The target is 5-formyltetrahydrofolate cyclo-ligase from Gammaproteobacteria.

Target sequence: MRLFRCARRVAFYIANDGEMDLSALLCRALRYGKRCYLPVLRQNRLAFAPYRSGDRLSPNRFGIPEPVLPKNGWSQAARLDLILIPLVAFDARGNRLGMGAGFYDRTLGFLNLRRYWRRPRLIGVAYDFQRVAEITPAPWDVPLDAVVTEASVYRA

Starting binder sequence: MSFKEELRELLKDQPNYKEILELLEEVLSPPIRKVAIKMFRKIAKKQGNFDISSFYESAKKFKKTNLKIFLKEDD

Predicted complex (target, then binder):
Amino acid sequence: MRLFRCARRVAFYIANDGEMDLSALLCRALRYGKRCYLPVLRQNRLAFAPYRSGDRLSPNRFGIPEPVLPKNGWSQAARLDLILIPLVAFDARGNRLGMGAGFYDRTLGFLNLRRYWRRPRLIGVAYDFQRVAEITPAPWDVPLDAVVTEASVYRA
Amino acid sequence: MSFKEELRELLKDQPNYKEILELLEEVLSPPIRKVAIKMFRKIAKKQGNFDISSFYESAKKFKKTNLKIFLKEDD
Repeated sequence: MRLFRCARRVAFYIANDGEMDLSALLCRALRYGKRCYLPVLRQNRLAFAPYRSGDRLSPNRFGIPEPVLPKNGWSQAARLDLILIPLVAFDARGNRLGMGAGFYDRTLGFLNLRRYWRRPRLIGVAYDFQRVAEITPAPWDVPLDAVVTEASVYRA
Repeated sequence: MSFKEELRELLKDQPNYKEILELLEEVLSPPIRKVAIKMFRKIAKKQGNFDISSFYESAKKFKKTNLKIFLKEDD
């Protein structure tokens, strides 16, 4: 996938509650020399902490592992090339249902104001059975550029 | 509550729900069942129904998960 191969600064997620596991892909991305990031919860939004092989993780208030790093080393979403996003359901148009707290939509809402130069790119990662025919987006939802499953790529 | 009990409540109005539940329990591992339940609840709440036949066909084809598609040269 060119979008993944060409991305230099890539955010991953740590799988929770049976989400598609990214650990093998993250390991390869690190070996390829990509700058990899993991989400860190800040109040009602996300920041992105650099992650390297062997970095220590500690659970946040939702039990989701986060890097244990100084906050001044964190990046905002706008500085990344690509963000891999977990989801509950998706459609072929790039609409998704998230886990419920809205952290990604609040963090990425600035993309809805950009007519051109949409960066970072957003790829949902899911099992193929999480595909539905149609999801009606809310006005504040941020659409995906693509969804990748174990079986297919669905480009918006 | 068990995966089968949770799905029974979500699927009780569907014909053949017992057969569907048995197959889904056979093909989905326990962690992945959590994702399926979450999906069904959110779709039912938002849209009032879901396409169980499409889900069943996708679940039937479910195999070892890997993301090799990210690594392919051709898109």

Every structure and change in binding described here is a computed prediction, not a measurement.

## Step 1: Met39Gly + Phe62Ile

For binding to the target, is the binder's Met39Gly + Phe62Ile variant an upgrade or a downgrade?

Prediction: A downgrade. Met39, in binder helix 3, rests against target Phe129 and Gln130, whereas glycine only grazes target Val88. At loop position 62, isoleucine keeps target Phe129 but loses Tyr127. Either loss of packing could be responsible. The starting sequence remains the working design.

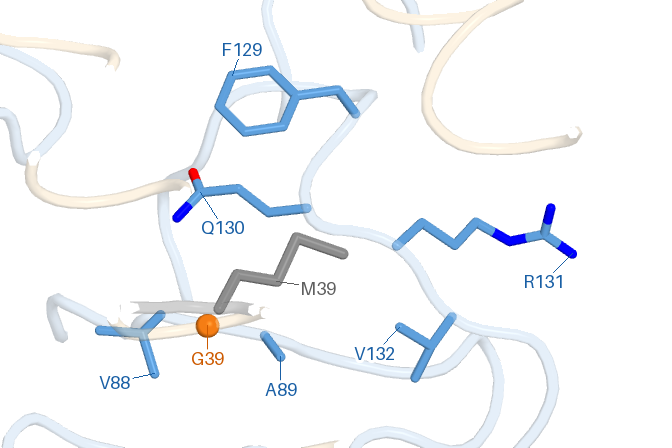
Met39Gly near target Val88, Phe129 and Gln130, with the old side chain gray, the new one orange and target residues blue. In every panel, a dashed line is a polar contact in that particular model; only those that persist from model to model count as bonds in the text.

## Step 2: Val35Met

If we make Val35Met, do we lose affinity?

Prediction: No, we are expected to gain it. In helix 3, methionine keeps valine's contacts with target Gly18, Tyr127 and Gln130 and also reaches Glu19 and Val88. Binder Lys38 and Lys42 pick up target Met99, though some packing elsewhere is lost. The longer, flexible side chain probably fills this space better. Val35Met joins the working design.

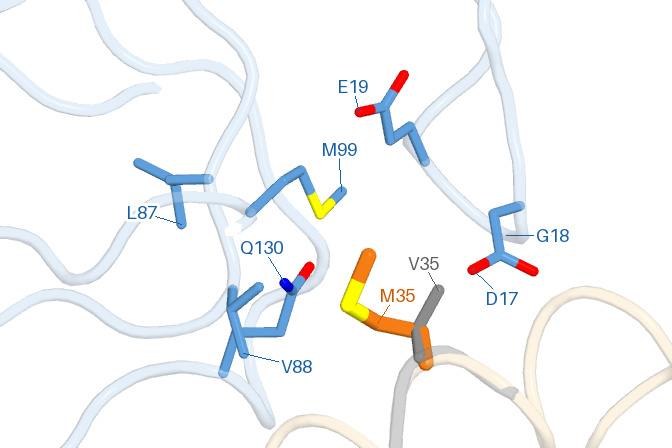
Val35Met among target Gly18, Glu19, Val88 and Gln130.

## Step 3: Ala36Glu + Asp74Ser

Following Ala36Glu + Asp74Ser, how does the binder compare with the working design?

Prediction: It binds far worse in the model. Beforehand, Ala36 in helix 3 brushes target Phe129, and Asp74 in the binder's tail brushes target Met1. The variant cannot be placed reliably on the target, so contacts cannot explain the result. Neither substitution is kept.

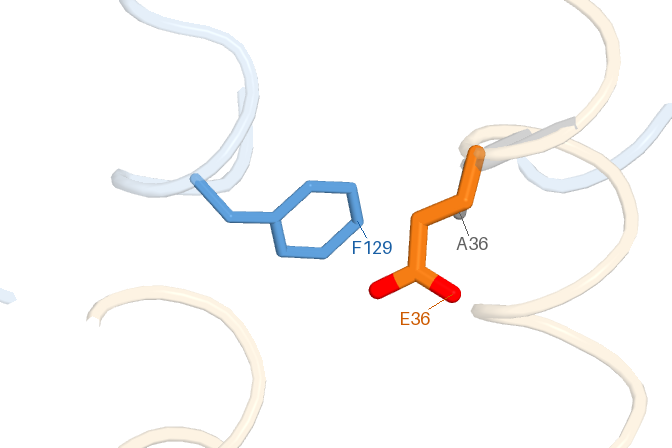
Ala36Glu beside target Phe129.

## Step 4: Lys42Met + Phe70Val

What effect does Lys42Met + Phe70Val have on affinity?

Prediction: Computed affinity decreases. Lys42 in helix 3 hydrogen-bonds to the backbone of target Gly98 and Met99; methionine lacks the amino group and retains only packing with target Val88. In the tail, Phe70 occupies a hydrophobic pocket of target Met1, Phe4, Leu25, Leu84, Ile123, Val125 and Val148, while valine meets only Val148 and Glu150. Both losses plausibly matter, and the pair is dropped.

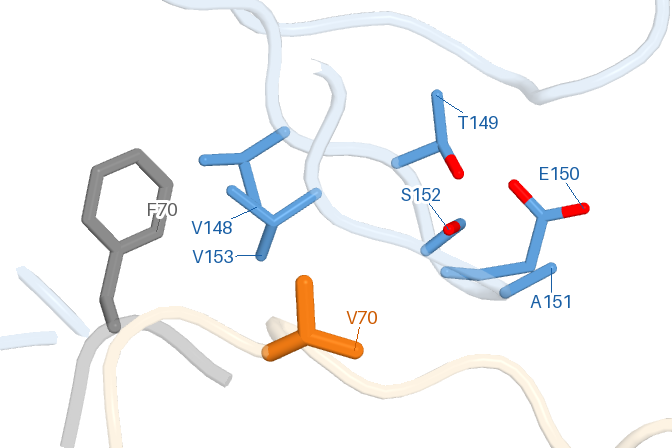
Phe70Val near target Val148 and Glu150, with the old binder overlaid on the new pose.

## Step 5: Ile32Ala + Ser58Arg

What is the verdict on Ile32Ala + Ser58Arg: tighter, looser or the same binding?

Prediction: Tighter. Ser58 in helix 4 touches only target Phe129. Arginine adds a salt bridge to target Asp128, a hydrogen bond to Tyr154 and packing against Arg131, despite their like charges. Alanine at 32, in helix 3, keeps isoleucine's partners, target Tyr127 and Phe129. The new contacts center on arginine, but neither substitution is tested alone. Both are carried forward.

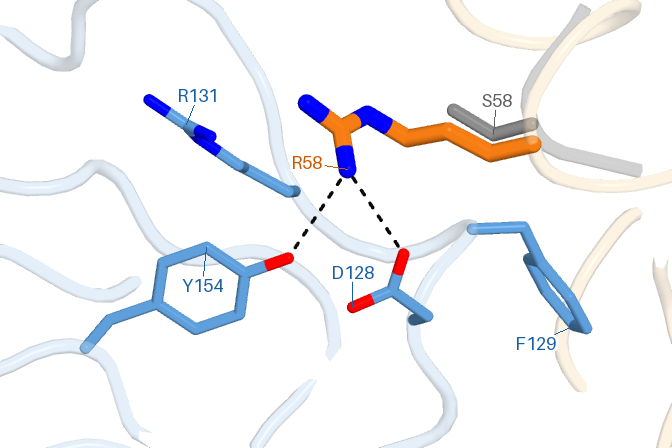
Ser58Arg with target Asp128, Phe129, Arg131 and Tyr154.

## Step 6: Phe62Leu

Is Phe62Leu an upgrade or a downgrade for binding?

Prediction: Neither; a sideways move. This loop residue stays against target Phe129 and trades Tyr127 for Glu150, suggesting that an aromatic ring is not essential here. The working design keeps Phe62.

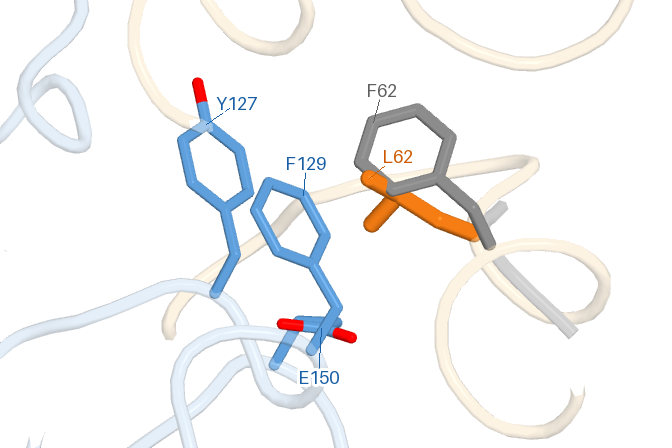
Phe62Leu with target Tyr127, Phe129 and Glu150.

## Step 7: Asp75Tyr

So if we introduce Asp75Tyr, does binding go down?

Prediction: No, modelled binding holds steady. The binder's last residue only skims target Met1, Arg2 and Arg155. Tyrosine packs against target Met1 and Val153 and forms backbone hydrogen bonds with Met1 and Arg2. Contacts at a mobile chain end may be worth little. Asp75 stays.

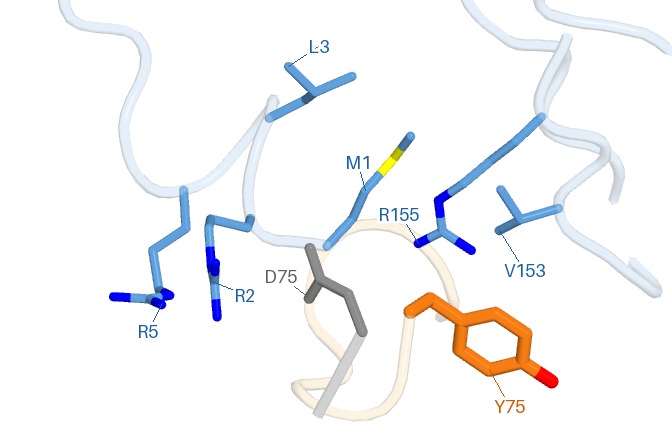
Asp75Tyr near target Met1, Arg2, Val153 and Arg155.

## Step 8: Ile69Glu + Phe70Gly

If we make Ile69Glu + Phe70Gly, do we lose affinity?

Prediction: Yes, predicted affinity falls. In the tail, Ile69 lies against target Val148, Ser152 and Val153, and Phe70 fills its hydrophobic pocket. Neither replacement holds a lasting contact. A charge and a missing side chain both seem poor matches for this largely nonpolar surface. The pair is set aside.

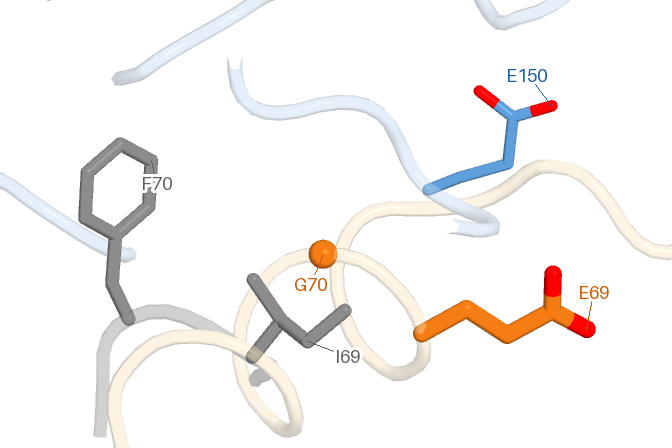
Ile69Glu + Phe70Gly near target Glu150, with the old binder overlaid on the new pose.

## Step 9: Asp75Ala

After Asp75Ala, how does binding compare with that of the working design?

Prediction: It is comparable. Aspartate's glancing contacts with target Met1, Arg2 and Arg155 disappear with alanine, so they probably contribute little. The working design is unchanged.

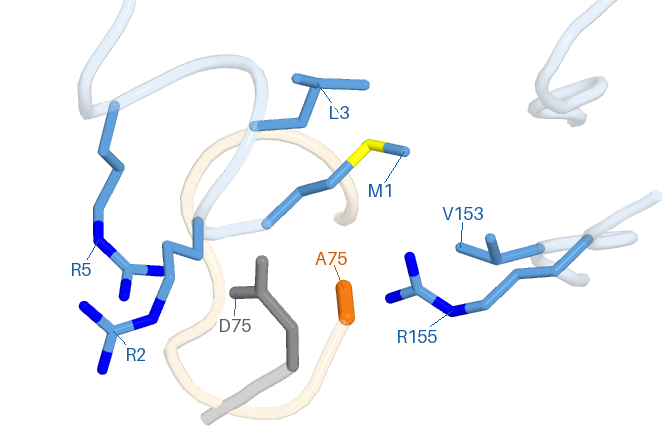
Asp75Ala near target Met1, Arg2 and Arg155.

## Step 10: Ala32Met + Met39Phe

How does Ala32Met + Met39Phe affect affinity?

Prediction: Computed affinity increases. In helix 3, Met32 brings a larger side chain to the same target residues, Tyr127 and Phe129. Binder Phe39 keeps target Gln130, gives up Phe129 and gains Val88, Ala89 and Val132, a nonpolar patch that should suit a ring. Fuller packing at either position could explain the gain. Both enter the working design.

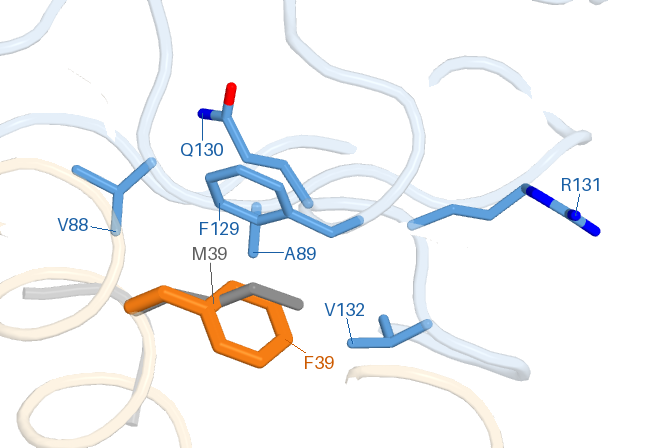
Met39Phe among target Val88, Ala89, Gln130 and Val132.

## Step 11: Ala59Leu + Asp75Met

Does Ala59Leu + Asp75Met give tighter, looser or the same binding?

Prediction: Much looser. Ala59 in helix 4 sits against target Phe129, a contact leucine fails to keep. Binder Met32 and Arg58 also lose that ring, and Arg58 loses target Asp128. Position 75 has no stable contact before or after. Leucine may be too bulky for the close fit around the ring. Neither substitution is kept.

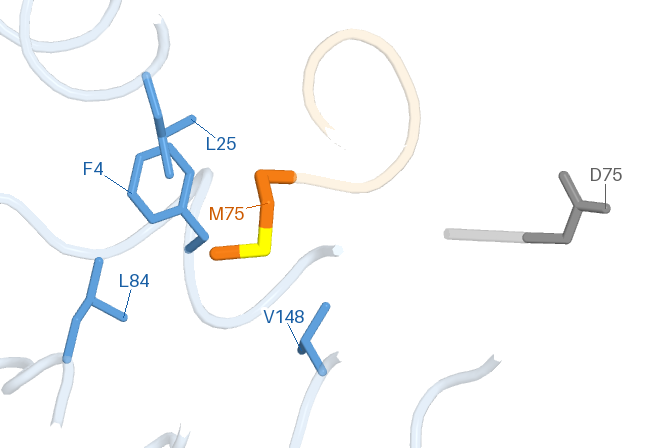
Asp75Met with target Phe4, Leu25, Leu84 and Val148, the old binder overlaid on the new pose.

## Step 12: Lys34Arg + Arg58Gln

So if we introduce Lys34Arg + Arg58Gln, does binding go down?

Prediction: Yes, it is expected to drop. At 34, in helix 3, arginine adds a salt bridge to the existing contact with target Asp17. At 58, however, glutamine only grazes target Asp128 and Phe129 and loses the packing and hydrogen bond with target Arg131. That loss seems to outweigh the new bridge, and the pair is discarded.

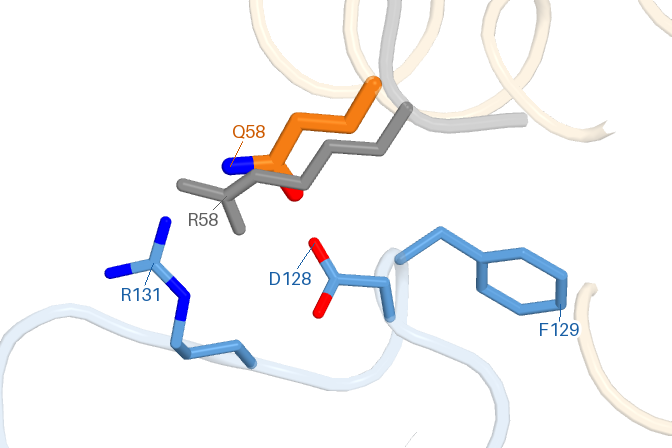
Arg58Gln with target Asp128, Phe129 and Arg131.

## Step 13: Met32Ala + Asp75Met

For binding, is Met32Ala + Asp75Met an upgrade or a downgrade?

Prediction: A downgrade. Alanine still touches target Tyr127 and Phe129, but offers less surface. Binder Met75 gains target Val153 and a backbone hydrogen bond to Arg155, while binder Leu71 loses target Leu25 and Tyr32. These contacts alone do not say which substitution is responsible. Neither is adopted.

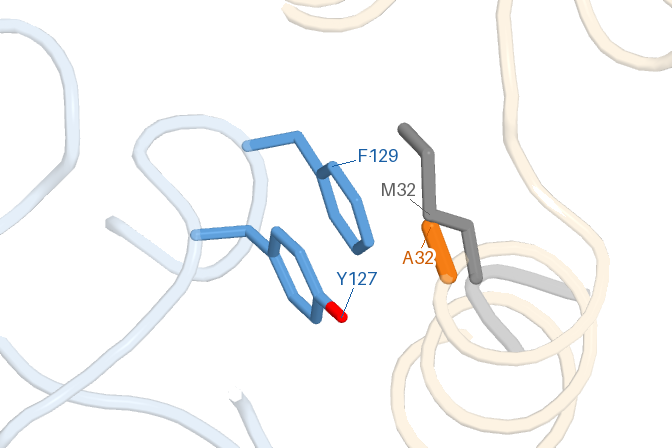
Met32Ala beside target Tyr127 and Phe129.

## Step 14: Asp75Met

If we make Asp75Met alone, do we lose affinity?

Prediction: No, modelled affinity is kept. Where aspartate has no stable partner, methionine reaches target Met1, Val153 and Arg155, without evident benefit, so Asp75 stays. This neutral result points to Met32Ala as the likely cause in step 13, and to Ala59Leu in step 11.

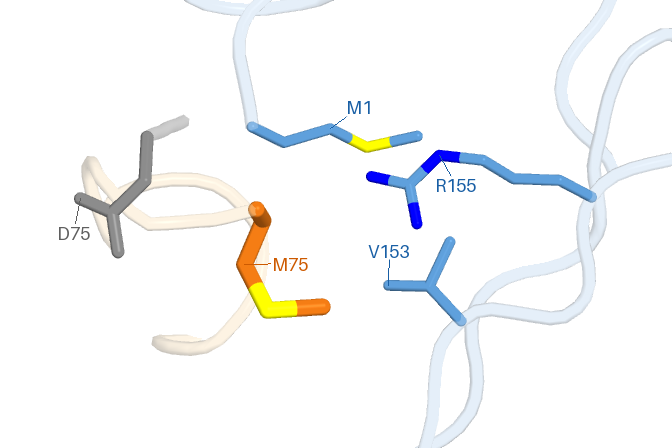
Asp75Met with target Met1, Val153 and Arg155, the old binder overlaid on the new pose.

## Step 15: Phe39Tyr + Arg58Tyr

Following Phe39Tyr + Arg58Tyr, how does the binder compare with the working design?

Prediction: It is computed to bind far worse. Binder Tyr39 keeps phenylalanine's partners and adds target Phe129. Binder Tyr58 loses target Arg131 and hydrogen-bonds to Glu150, while binder Leu28 and Ala59 come away from target Phe129. Burying a hydroxyl at 39 may be costly, as may a rigid ring at 58, but the contacts do not clearly explain so large a drop. Both are left out.

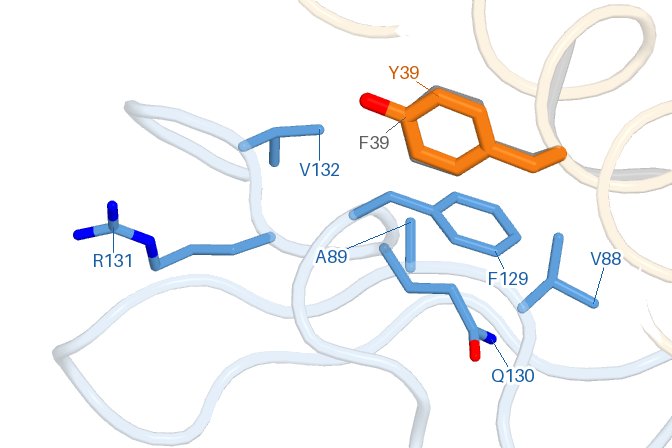
Phe39Tyr among target Val88, Ala89, Phe129 and Val132.

## Step 16: Ala36Glu + Ile69Met

What does Ala36Glu + Ile69Met do to affinity?

Prediction: Expected affinity decreases sharply. Glutamate presses on target Phe129, which alanine only brushes. Binder Met69 adds target Val148, Ala151 and Ser152 but loses a backbone hydrogen bond with target Met1. Both variants containing Ala36Glu fare very poorly, suggesting that a carboxylate against the ring is unfavorable, though it is never tested alone. The pair is dropped.

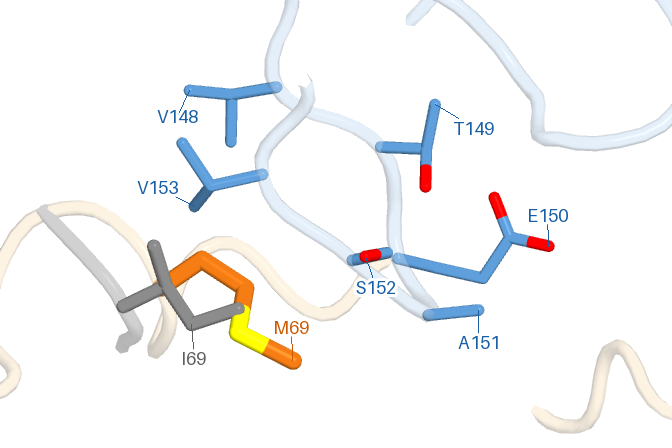
Ile69Met near target Val148, Ala151, Ser152 and Val153.

## Step 17: Phe70Gln + Asp74Asn

What is the verdict on Phe70Gln + Asp74Asn: tighter, looser or the same binding?

Prediction: Looser. Polar glutamine leaves the hydrophobic pocket and hydrogen-bonds to the backbone of target Glu150 and Ala151. In the working design, Asp74 forms a salt bridge with target Arg155 and hydrogen bonds to the backbone of target Met1 and Arg2; neutral asparagine loses these. Either change could contribute, and neither is kept.

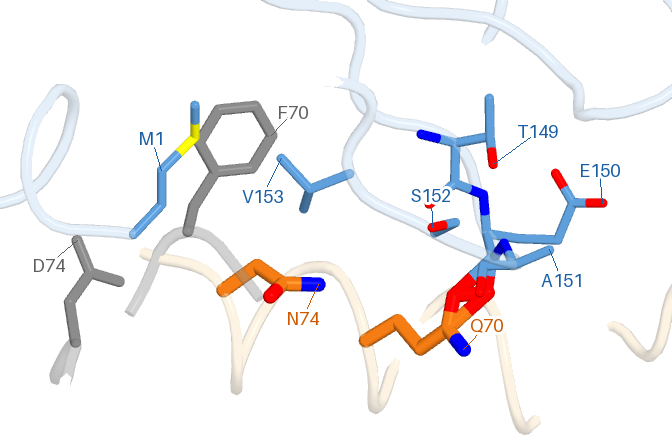
Phe70Gln + Asp74Asn near target Met1, Glu150, Ala151 and Val153, with the old binder overlaid on the new pose.

## What the target wants

The best design comes from step 10. It carries Ile32Met + Val35Met + Met39Phe + Ser58Arg and is predicted to bind far better than the start.

Final binder sequence: MSFKEELRELLKDQPNYKEILELLEEVLSPPMRKMAIKFFRKIAKKQGNFDISSFYERAKKFKKTNLKIFLKEDD

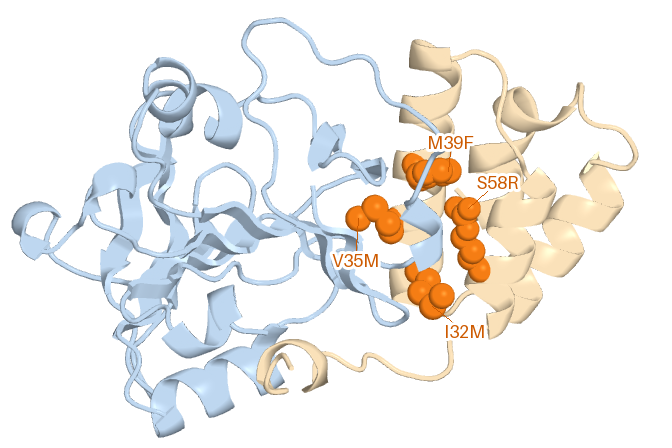
The final complex, with the target pale blue, the binder pale orange and side chains that differ from the start as orange spheres.

The predictions favor substantial nonpolar side chains along binder helix 3: methionine at 32 against target Tyr127 and Phe129, methionine at 35 reaching target Gly18, Glu19 and Gln130, and phenylalanine at 39 on target Val88, Ala89 and Val132. Of these gains, only Val35Met is shown by a single substitution. They also favor arginine at binder position 58, beside target Asp128, and keeping binder Lys42 for its hydrogen bond to the target backbone. In the tail, they favor phenylalanine at 70 in the hydrophobic pocket, with Ile69 and Asp74 retained nearby.

The predictions disfavor glycine or tyrosine at 39, glutamine or tyrosine at 58, small or polar residues at 70, and crowding target Phe129 with glutamate at 36 or leucine at 59, although these warnings all come from paired substitutions. Binder position 62 tolerates leucine, and position 75 accepts tyrosine, alanine or methionine with little predicted change in binding.